User: What is the target in this pair of sequences?

Target: MICPDCAHVNIDGADNCEECNTDLSAVCAAPQGLTKKIIEGTIADLQPRDAITVDPRQSIPDVIKLMREKKTGCILVVENGDVSGIMTERDLLFGVAGVKDPEDADMMALMHPDPVCLKEDDPVSFAFHHMSVGGFRHIPILRQSGTLGMISARDLLSYLSPPK

Starting nanobody: QVQLQESGGGLVQAGGSLRLSCAVSGITFSNYAFYWYRQAPGKQRELVAIIFIDGIRMYADSAKGRFTISRDNTKNTVYLQMDNLKPEDTAVYYCNAFRGTGDYWGQGTQVTVSS

A model of the two together, with the target as the first chain:
Amino acid sequence: MICPDCAHVNIDGADNCEECNTDLSAVCAAPQGLTKKIIEGTIADLQPRDAITVDPRQSIPDVIKLMREKKTGCILVVENGDVSGIMTERDLLFGVAGVKDPEDADMMALMHPDPVCLKEDDPVSFAFHHMSVGGFRHIPILRQSGTLGMISARDLLSYLSPPK
Amino acid sequence: QVQLQESGGGLVQAGGSLRLSCAVSGITFSNYAFYWYRQAPGKQRELVAIIFIDGIRMYADSAKGRFTISRDNTKNTVYLQMDNLKPEDTAVYYCNAFRGTGDYWGQGTQVTVSS
Repeated sequence: MICPDCAHVNIDGADNCEECNTDLSAVCAAPQGLTKKIIEGTIADLQPRDAITVDPRQSIPDVIKLMREKKTGCILVVENGDVSGIMTERDLLFGVAGVKDPEDADMMALMHPDPVCLKEDDPVSFAFHHMSVGGFRHIPILRQSGTLGMISARDLLSYLSPPK
Repeated sequence: QVQLQESGGGLVQAGGSLRLSCAVSGITFSNYAFYWYRQAPGKQRELVAIIFIDGIRMYADSAKGRFTISRDNTKNTVYLQMDNLKPEDTAVYYCNAFRGTGDYWGQGTQVTVSS
């Protein structure tokens, strides 16, 4: 990085210029790597997939089978065209563990109601915020096509991770 | 030229109902998702409801069970039926159309709910 006072080239992350001892900590606040991707990226860069929807009357075993076939860890519960809630593999696992017969698990009791929806043109920082502060691992997305999509915490982590 | 024109706002007593309309021109209506947003004085604009191109609907917690978004592709109109209105629903309500880089807003319609 270049010192703003003397134009000496310093190593990235230097606290002080080695030539003139100027404090470089404000210059080093420029986004880099992980922070740059969060600030400059949009949710479109996470490549939201089709949201998988289920009717609340479907059996839990059939929903689990559907999730495996579609390779998704999350589904939206849709009743009469209205999104009623969101449910993950973890929610299903806990629900099944709480009953003797998986057919007896109650989808409406297991789901998380009132999911937040973001847009594909929203900043990645919005997804990061909702996942970190709100505790959500999956977020419904309004895609640029006007269709309902989904992103996961795994999608965010993959986007932010360097190769290796 | 894209135009979204909201109507149906006004003054209503608490517990009452209003139906907002958003007439849309200048776009292929069936290709767009639509929202209703609202903004109370001194507050940030907040999402109220979404209707996707396939007719799936989502609602904010504050609207769920009381408000219904719908679309009529033959009339190029989006509706918000608001029932059991409360004073905290007082706001300017905006219709929005979203697709691709197109993000179009109406002028807004005032809804005032008196106690």

Expert: It is a CBS domain-containing protein, or one domain of it, from an Elusimicrobiota bacterium. The structures and binding effects described here are predictions, not measurements.

User: Where does the nanobody sit?

Expert: On strands and loops around target residues 80–83, 114–121 and 140–148. The site mixes hydrophobic side chains, such as V83, L142 and L148, with charged ones, such as D82, K119 and D121. Numbering is sequential along each chain, without an antibody scheme. Substitutions are always in the binder, and each mutant is compared with the parent sequence, the best design so far.

User: What does Y35F/I56V do to affinity for the target?

Expert: It lowers predicted affinity sharply. In the parent sequence, Y35 in CDR1 rests against target K119 and L142, and I56 in CDR2 against target L148. The mutant loses a hydroxyl and a methylene and cannot be placed reliably, so either loss could be responsible.

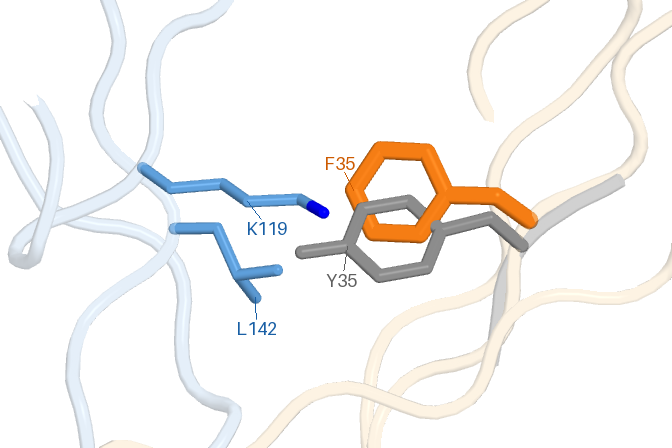
Y35F beside target K119 and L142, with the old side chain gray, the new one orange and target residues blue. Here and below, any dashes link polar atoms that lie close in one sampled model; the description keeps to bonds found in a majority of the models.

User: If we introduced Y35E, should we expect the binder to improve?

Expert: Yes, improvement is expected. Glutamate keeps tyrosine's contact with target L142 and forms a salt bridge with target K119. Binder framework residue Y37 also gains a hydrogen bond to that lysine. Giving its positive charge these partners probably explains the gain. Y35E joins the parent sequence.

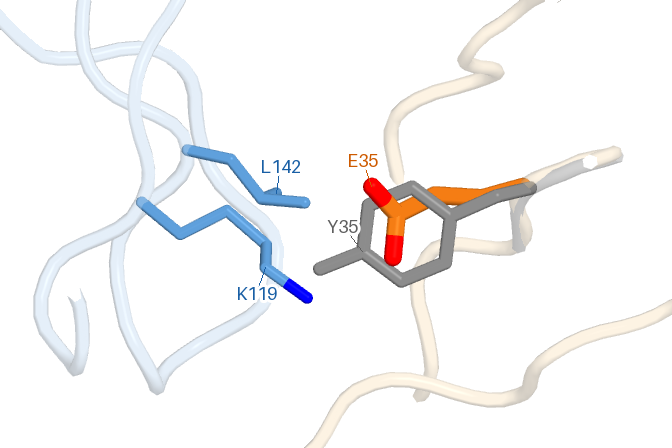
Y35E beside target K119 and L142, with the old binder laid onto the new pose.

User: How would you describe the impact of R57I on binding?

Expert: Strongly negative, most likely, and the model finds no dependable placement. R57 in CDR2 forms a salt bridge with target D82, hydrogen-bonds to the backbone of target N80, and pairs its own backbone with target G81 and V83. Isoleucine cannot replace the polar side-chain interactions, which may hold that pairing in place.

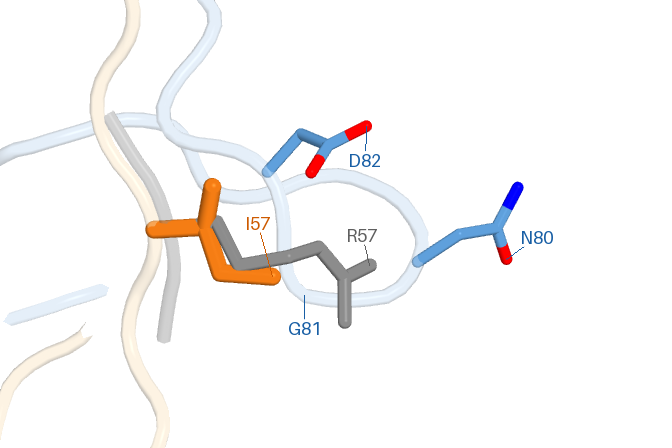
R57I laid onto the earlier pose, beside target N80, G81 and D82.

User: What does F52L/I53M do to affinity?

Expert: Predicted affinity falls steeply, and the binding geometry becomes uncertain. In CDR2, F52 lies against target L142, T147 and L148, while I53 contacts target G146 and T147, with a backbone hydrogen bond to G146. Losing the ring or the branched side chain beside it could loosen this patch.

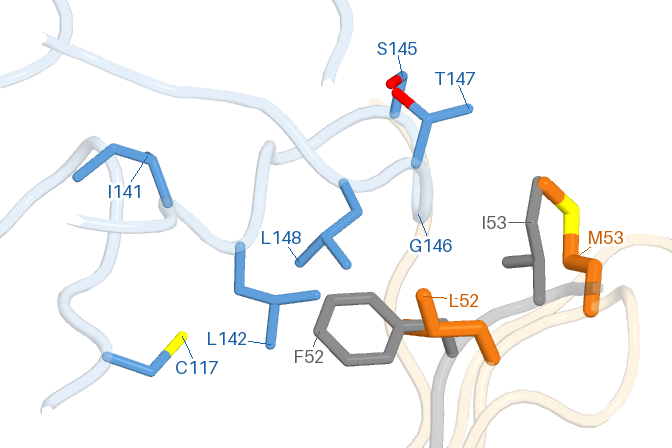
F52L/I53M near target L142, G146, T147 and L148.

User: Should we expect R57Y to improve the binder?

Expert: No, expect a large decline, with no trustworthy pose. Tyrosine can donate a hydrogen bond but has no charge to pair with target D82. Together with R57I, this suggests that the position needs arginine's charge and reach.

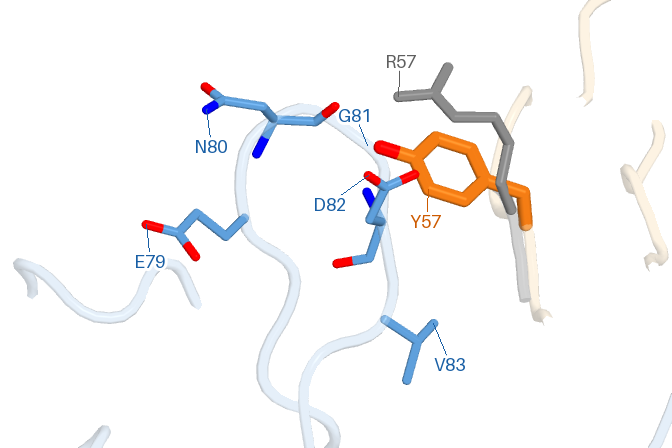
R57Y laid onto the earlier pose, beside target N80, G81, D82 and V83.

User: How would you describe the impact of I50V/G100T?

Expert: Negligible, most likely. In CDR2, the shorter V50 gives up isoleucine's contact with target C117 and only grazes target L142. In CDR3, T100 settles against target Q144, which glycine hardly reached. The effects may both be small or may cancel. The parent sequence stays.

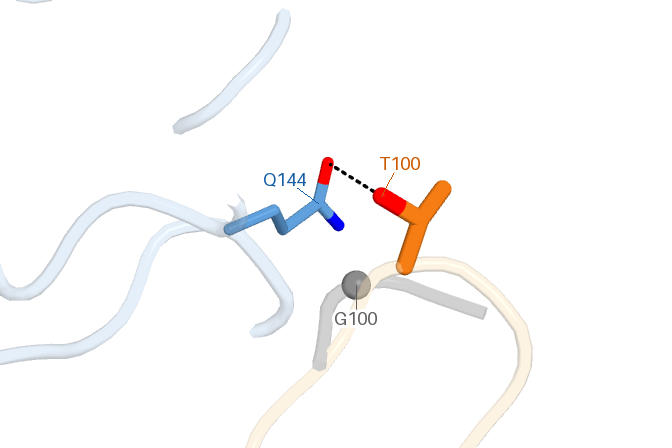
G100T beside target Q144.

User: What does N31Y/F98L do to affinity?

Expert: Nothing meaningful; predicted affinity holds steady. Either residue at CDR1 position 31 just brushes target S145. In CDR3, L98 keeps phenylalanine's contact with target L142 but loses those with K119 and D121. Binder D103 loses both its salt bridge to target K119 and its unfavorable closeness to target D121, so there may be some compensation. Neither substitution is kept.

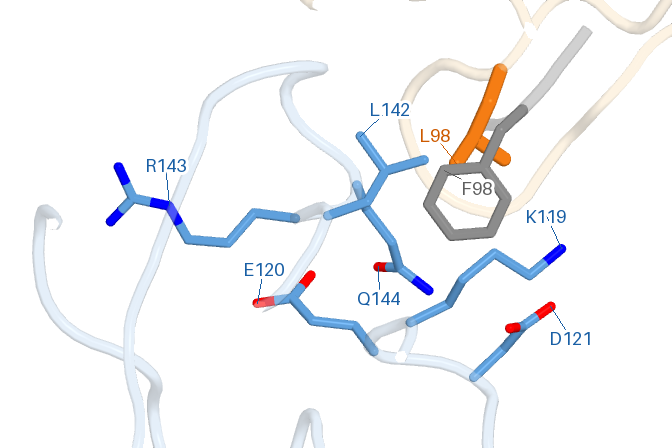
F98L near target K119, D121 and L142.

User: If we introduced Y59D/F98R, should we expect improvement?

Expert: No, expect a severe decline, without a reliable pose. Y59 in CDR2 lies at the edge of target D82, where aspartate would bring like charges together. R98 would replace a ring touching target K119, D121 and L142 with a positive charge near that lysine. Either mismatch is plausible.

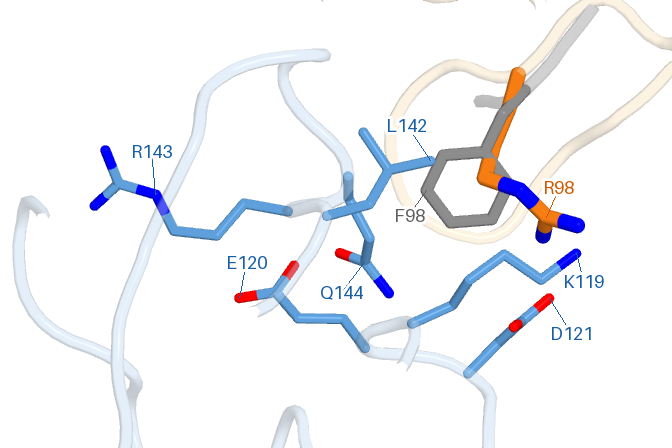
F98R laid onto the earlier pose, near target K119, D121 and L142.

User: How would you describe the impact of I53T/Y59K?

Expert: Positive, most likely. Binder T53 keeps the backbone hydrogen bond and contact with target G146, though it lets go of target T147. K59, like tyrosine, only skirts target D82, but its opposite charge may attract at a distance. Binder D103 loses its salt bridge to target K119. The contacts do not clearly explain the gain or assign it to one substitution. Both enter the parent sequence.

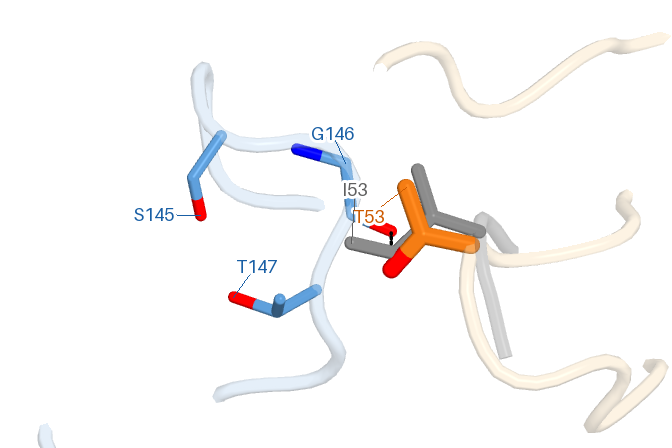
I53T beside target S145, G146 and T147.

User: What does I50S/F52M do to affinity?

Expert: It lowers it greatly in the prediction. S50 trades target C117 for L142. M52 keeps phenylalanine's partners and adds target G146, but binder E35 slips off target L142, and F98 off target K119 and D121. A small polar residue and a flexible chain may fill this hydrophobic patch less well, despite their many contacts.

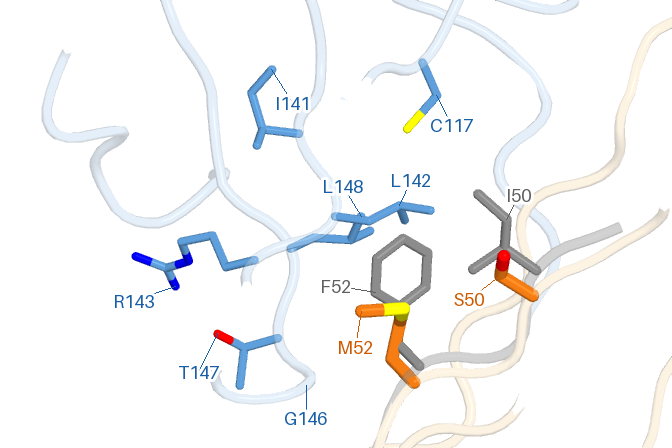
I50S/F52M near target C117, L142, G146, T147 and L148.

User: Should we expect F98Y to improve the binder?

Expert: No, expect no meaningful change. The ring still meets target K119, D121, L142 and Q144, though no longer R143. Tyrosine adds a hydrogen bond to target D121, and binder G100 gains a backbone bond to target Q144. These may merely repay the cost of displacing water. The parent sequence keeps F98.

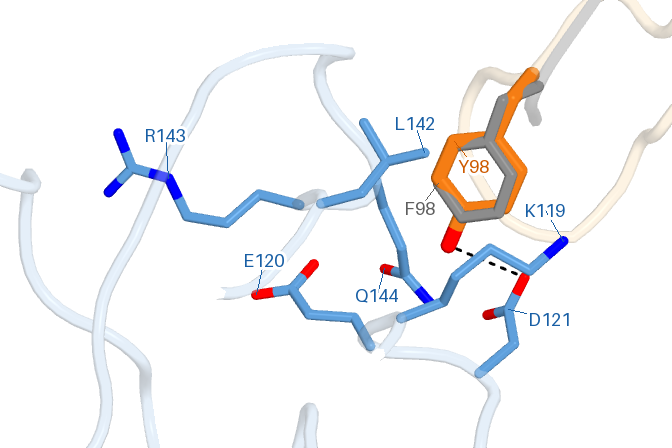
F98Y near target K119, D121, L142, R143 and Q144.

User: How would you describe the impact of A33L/G100L?

Expert: Negative, most likely. L33 in CDR1 adds target L142 to alanine's contact with G146. L100 reaches target E120, D121 and Q144, where glycine only skimmed D121. Meanwhile binder E35, I50 and M58 lose touch with target L142, C117 and P115, respectively. The added bulk may shift the interface, and leucine is a poor partner for acidic residues.

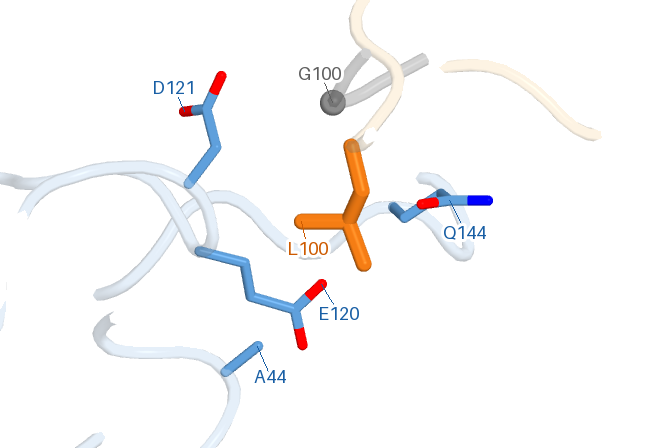
G100L near target E120, D121 and Q144.

User: What does I56S do to affinity?

Expert: It causes a large predicted drop and leaves the pose unresolved. In the parent sequence, I56 makes only glancing contact with target T53, G81, V83 and L148, so contacts alone explain little. Its hydrophobic bulk may shelter the neighboring backbone pairing or support the shape of CDR2.

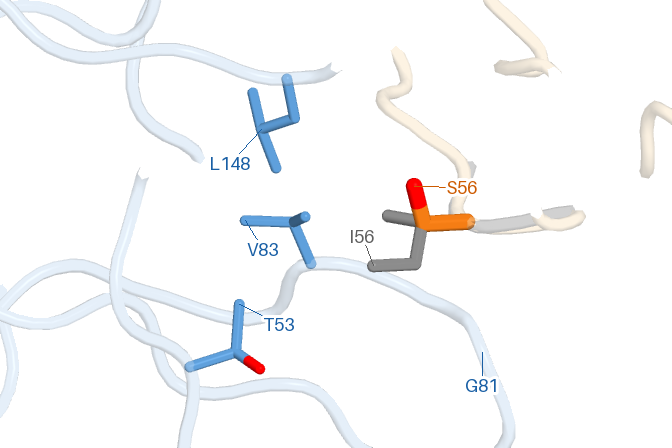
I56S laid onto the earlier pose, near target T53, G81, V83 and L148.

User: If we introduced F52P/G100A, should we expect improvement?

Expert: No, expect a steep decline. P52 keeps target L142 but loses T147 and L148, while A100 gains contact and a backbone hydrogen bond with target Q144. Proline removes the aromatic surface and constrains the backbone, making it the likelier cause, though this mutant does not isolate it.

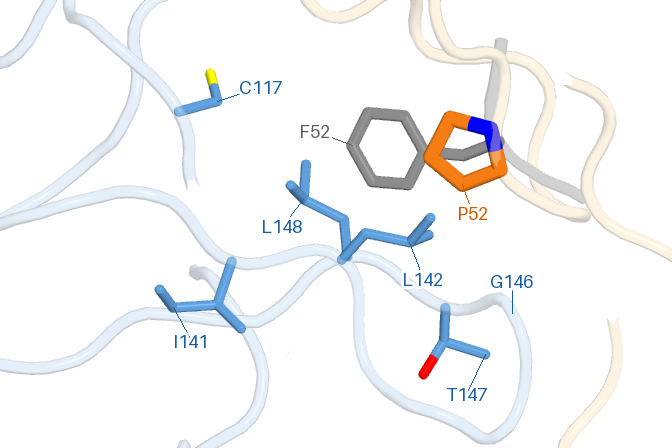
F52P near target L142, T147 and L148.

User: How would you describe the impact of I50F?

Expert: Negative, most likely. The ring keeps isoleucine's contact with target C117 and extends to target L142, while binder E35 loses its own contact with that leucine. This suggests crowding in a space better suited to a smaller aliphatic side chain.

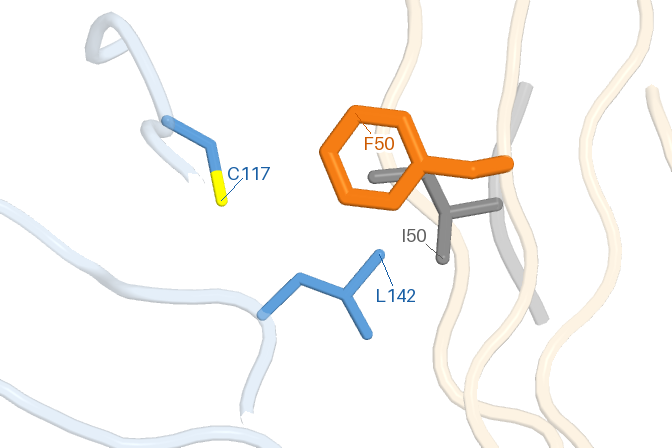
I50F beside target C117 and L142.

User: What does F52A/G100S do to affinity?

Expert: It lowers predicted affinity. A52 gives up phenylalanine's close fit against target L142, T147 and L148, only brushing G146 and L148. Binder A33 and I50 pick up target L142, and S100 gains contact and a backbone hydrogen bond with target Q144. These additions apparently cannot make up for the missing ring.

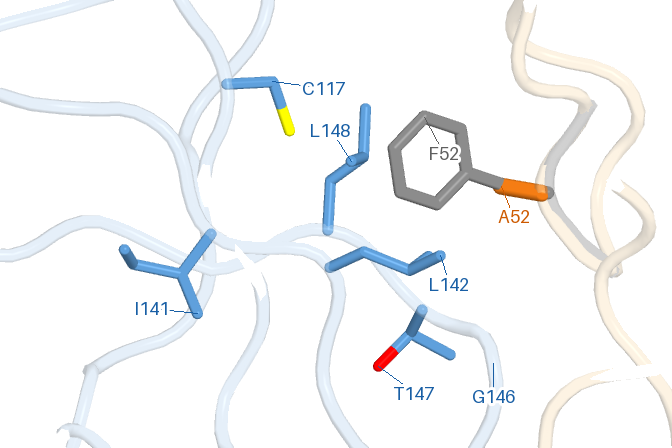
F52A near target L142, G146, T147 and L148.

User: Should we expect K59A/F98Y to improve the binder?

Expert: No, expect a decline. Y98 again hydrogen-bonds to target D121, while A59 loses lysine's slight contact with target D82. Since F98Y alone is predicted to be neutral, K59A is the likely cause, which supports a role for positive charge near that aspartate.

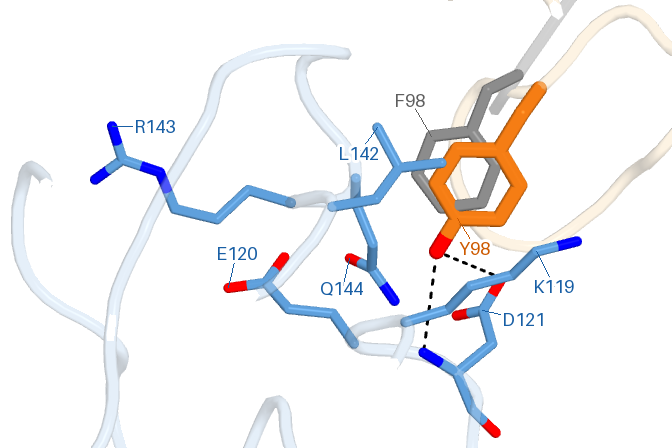
F98Y near target K119, D121, L142 and Q144.

User: How would you describe the impact of F98Y/T101I?

Expert: Positive, most likely. Y98 keeps all of phenylalanine's contacts, including target R143, and hydrogen-bonds to the side chain of target D121 and the backbone of E120 and D121. Binder D103 also no longer sits close to that aspartate. I101 has no lasting target contact, where threonine grazed Q144. Because F98Y alone makes no predicted difference, T101I appears to matter, perhaps by shaping CDR3 so that tyrosine sits better. Both are kept.

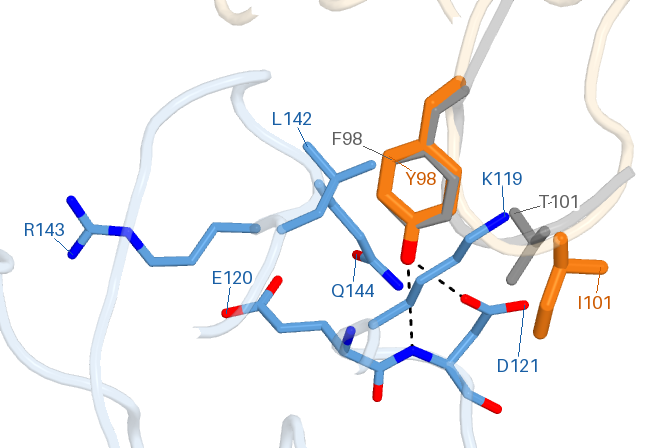
F98Y/T101I near target K119, E120, D121, L142, R143 and Q144.

User: Which design is best overall?

Expert: The one carrying Y35E/I53T/Y59K/F98Y/T101I. It is predicted to bind far better than the starting nanobody, and its interface is modelled with confidence.

Final sequence: QVQLQESGGGLVQAGGSLRLSCAVSGITFSNYAFEWYRQAPGKQRELVAIIFTDGIRMKADSAKGRFTISRDNTKNTVYLQMDNLKPEDTAVYYCNAYRGIGDYWGQGTQVTVSS

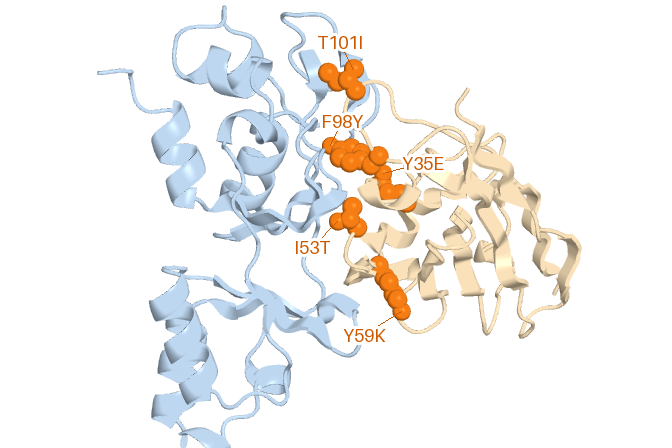
The final complex, with the target pale blue, the binder pale orange and side chains that differ from the start as orange spheres.

User: What does this target want from a binder?

Expert: The predictions favor a closely fitted hydrophobic center bordered by complementary charges. In the center, binder F52 covers target L142, T147 and L148, and every mutant replacing it fares worse, though each carries a second substitution. Beside it, the predictions favor a medium aliphatic residue at binder position 50 and isoleucine at 56. Binder M58 keeps its contacts with target V83, P115, C117 and P140, but its alternatives are untested.

Around that center, the predictions favor glutamate at binder position 35 for target K119, arginine at 57 for target D82 and the nearby backbone, and probably lysine at 59. Binder T53 preserves the backbone bond to target G146, and Y98 bonds to target D121, with a predicted benefit when I101 accompanies it.

They argue against removing the charge at binder position 57, putting serine at 56 or a ring at 50, and enlarging 33 and 100 together. Extra contacts do not reliably improve predicted binding when existing ones are displaced.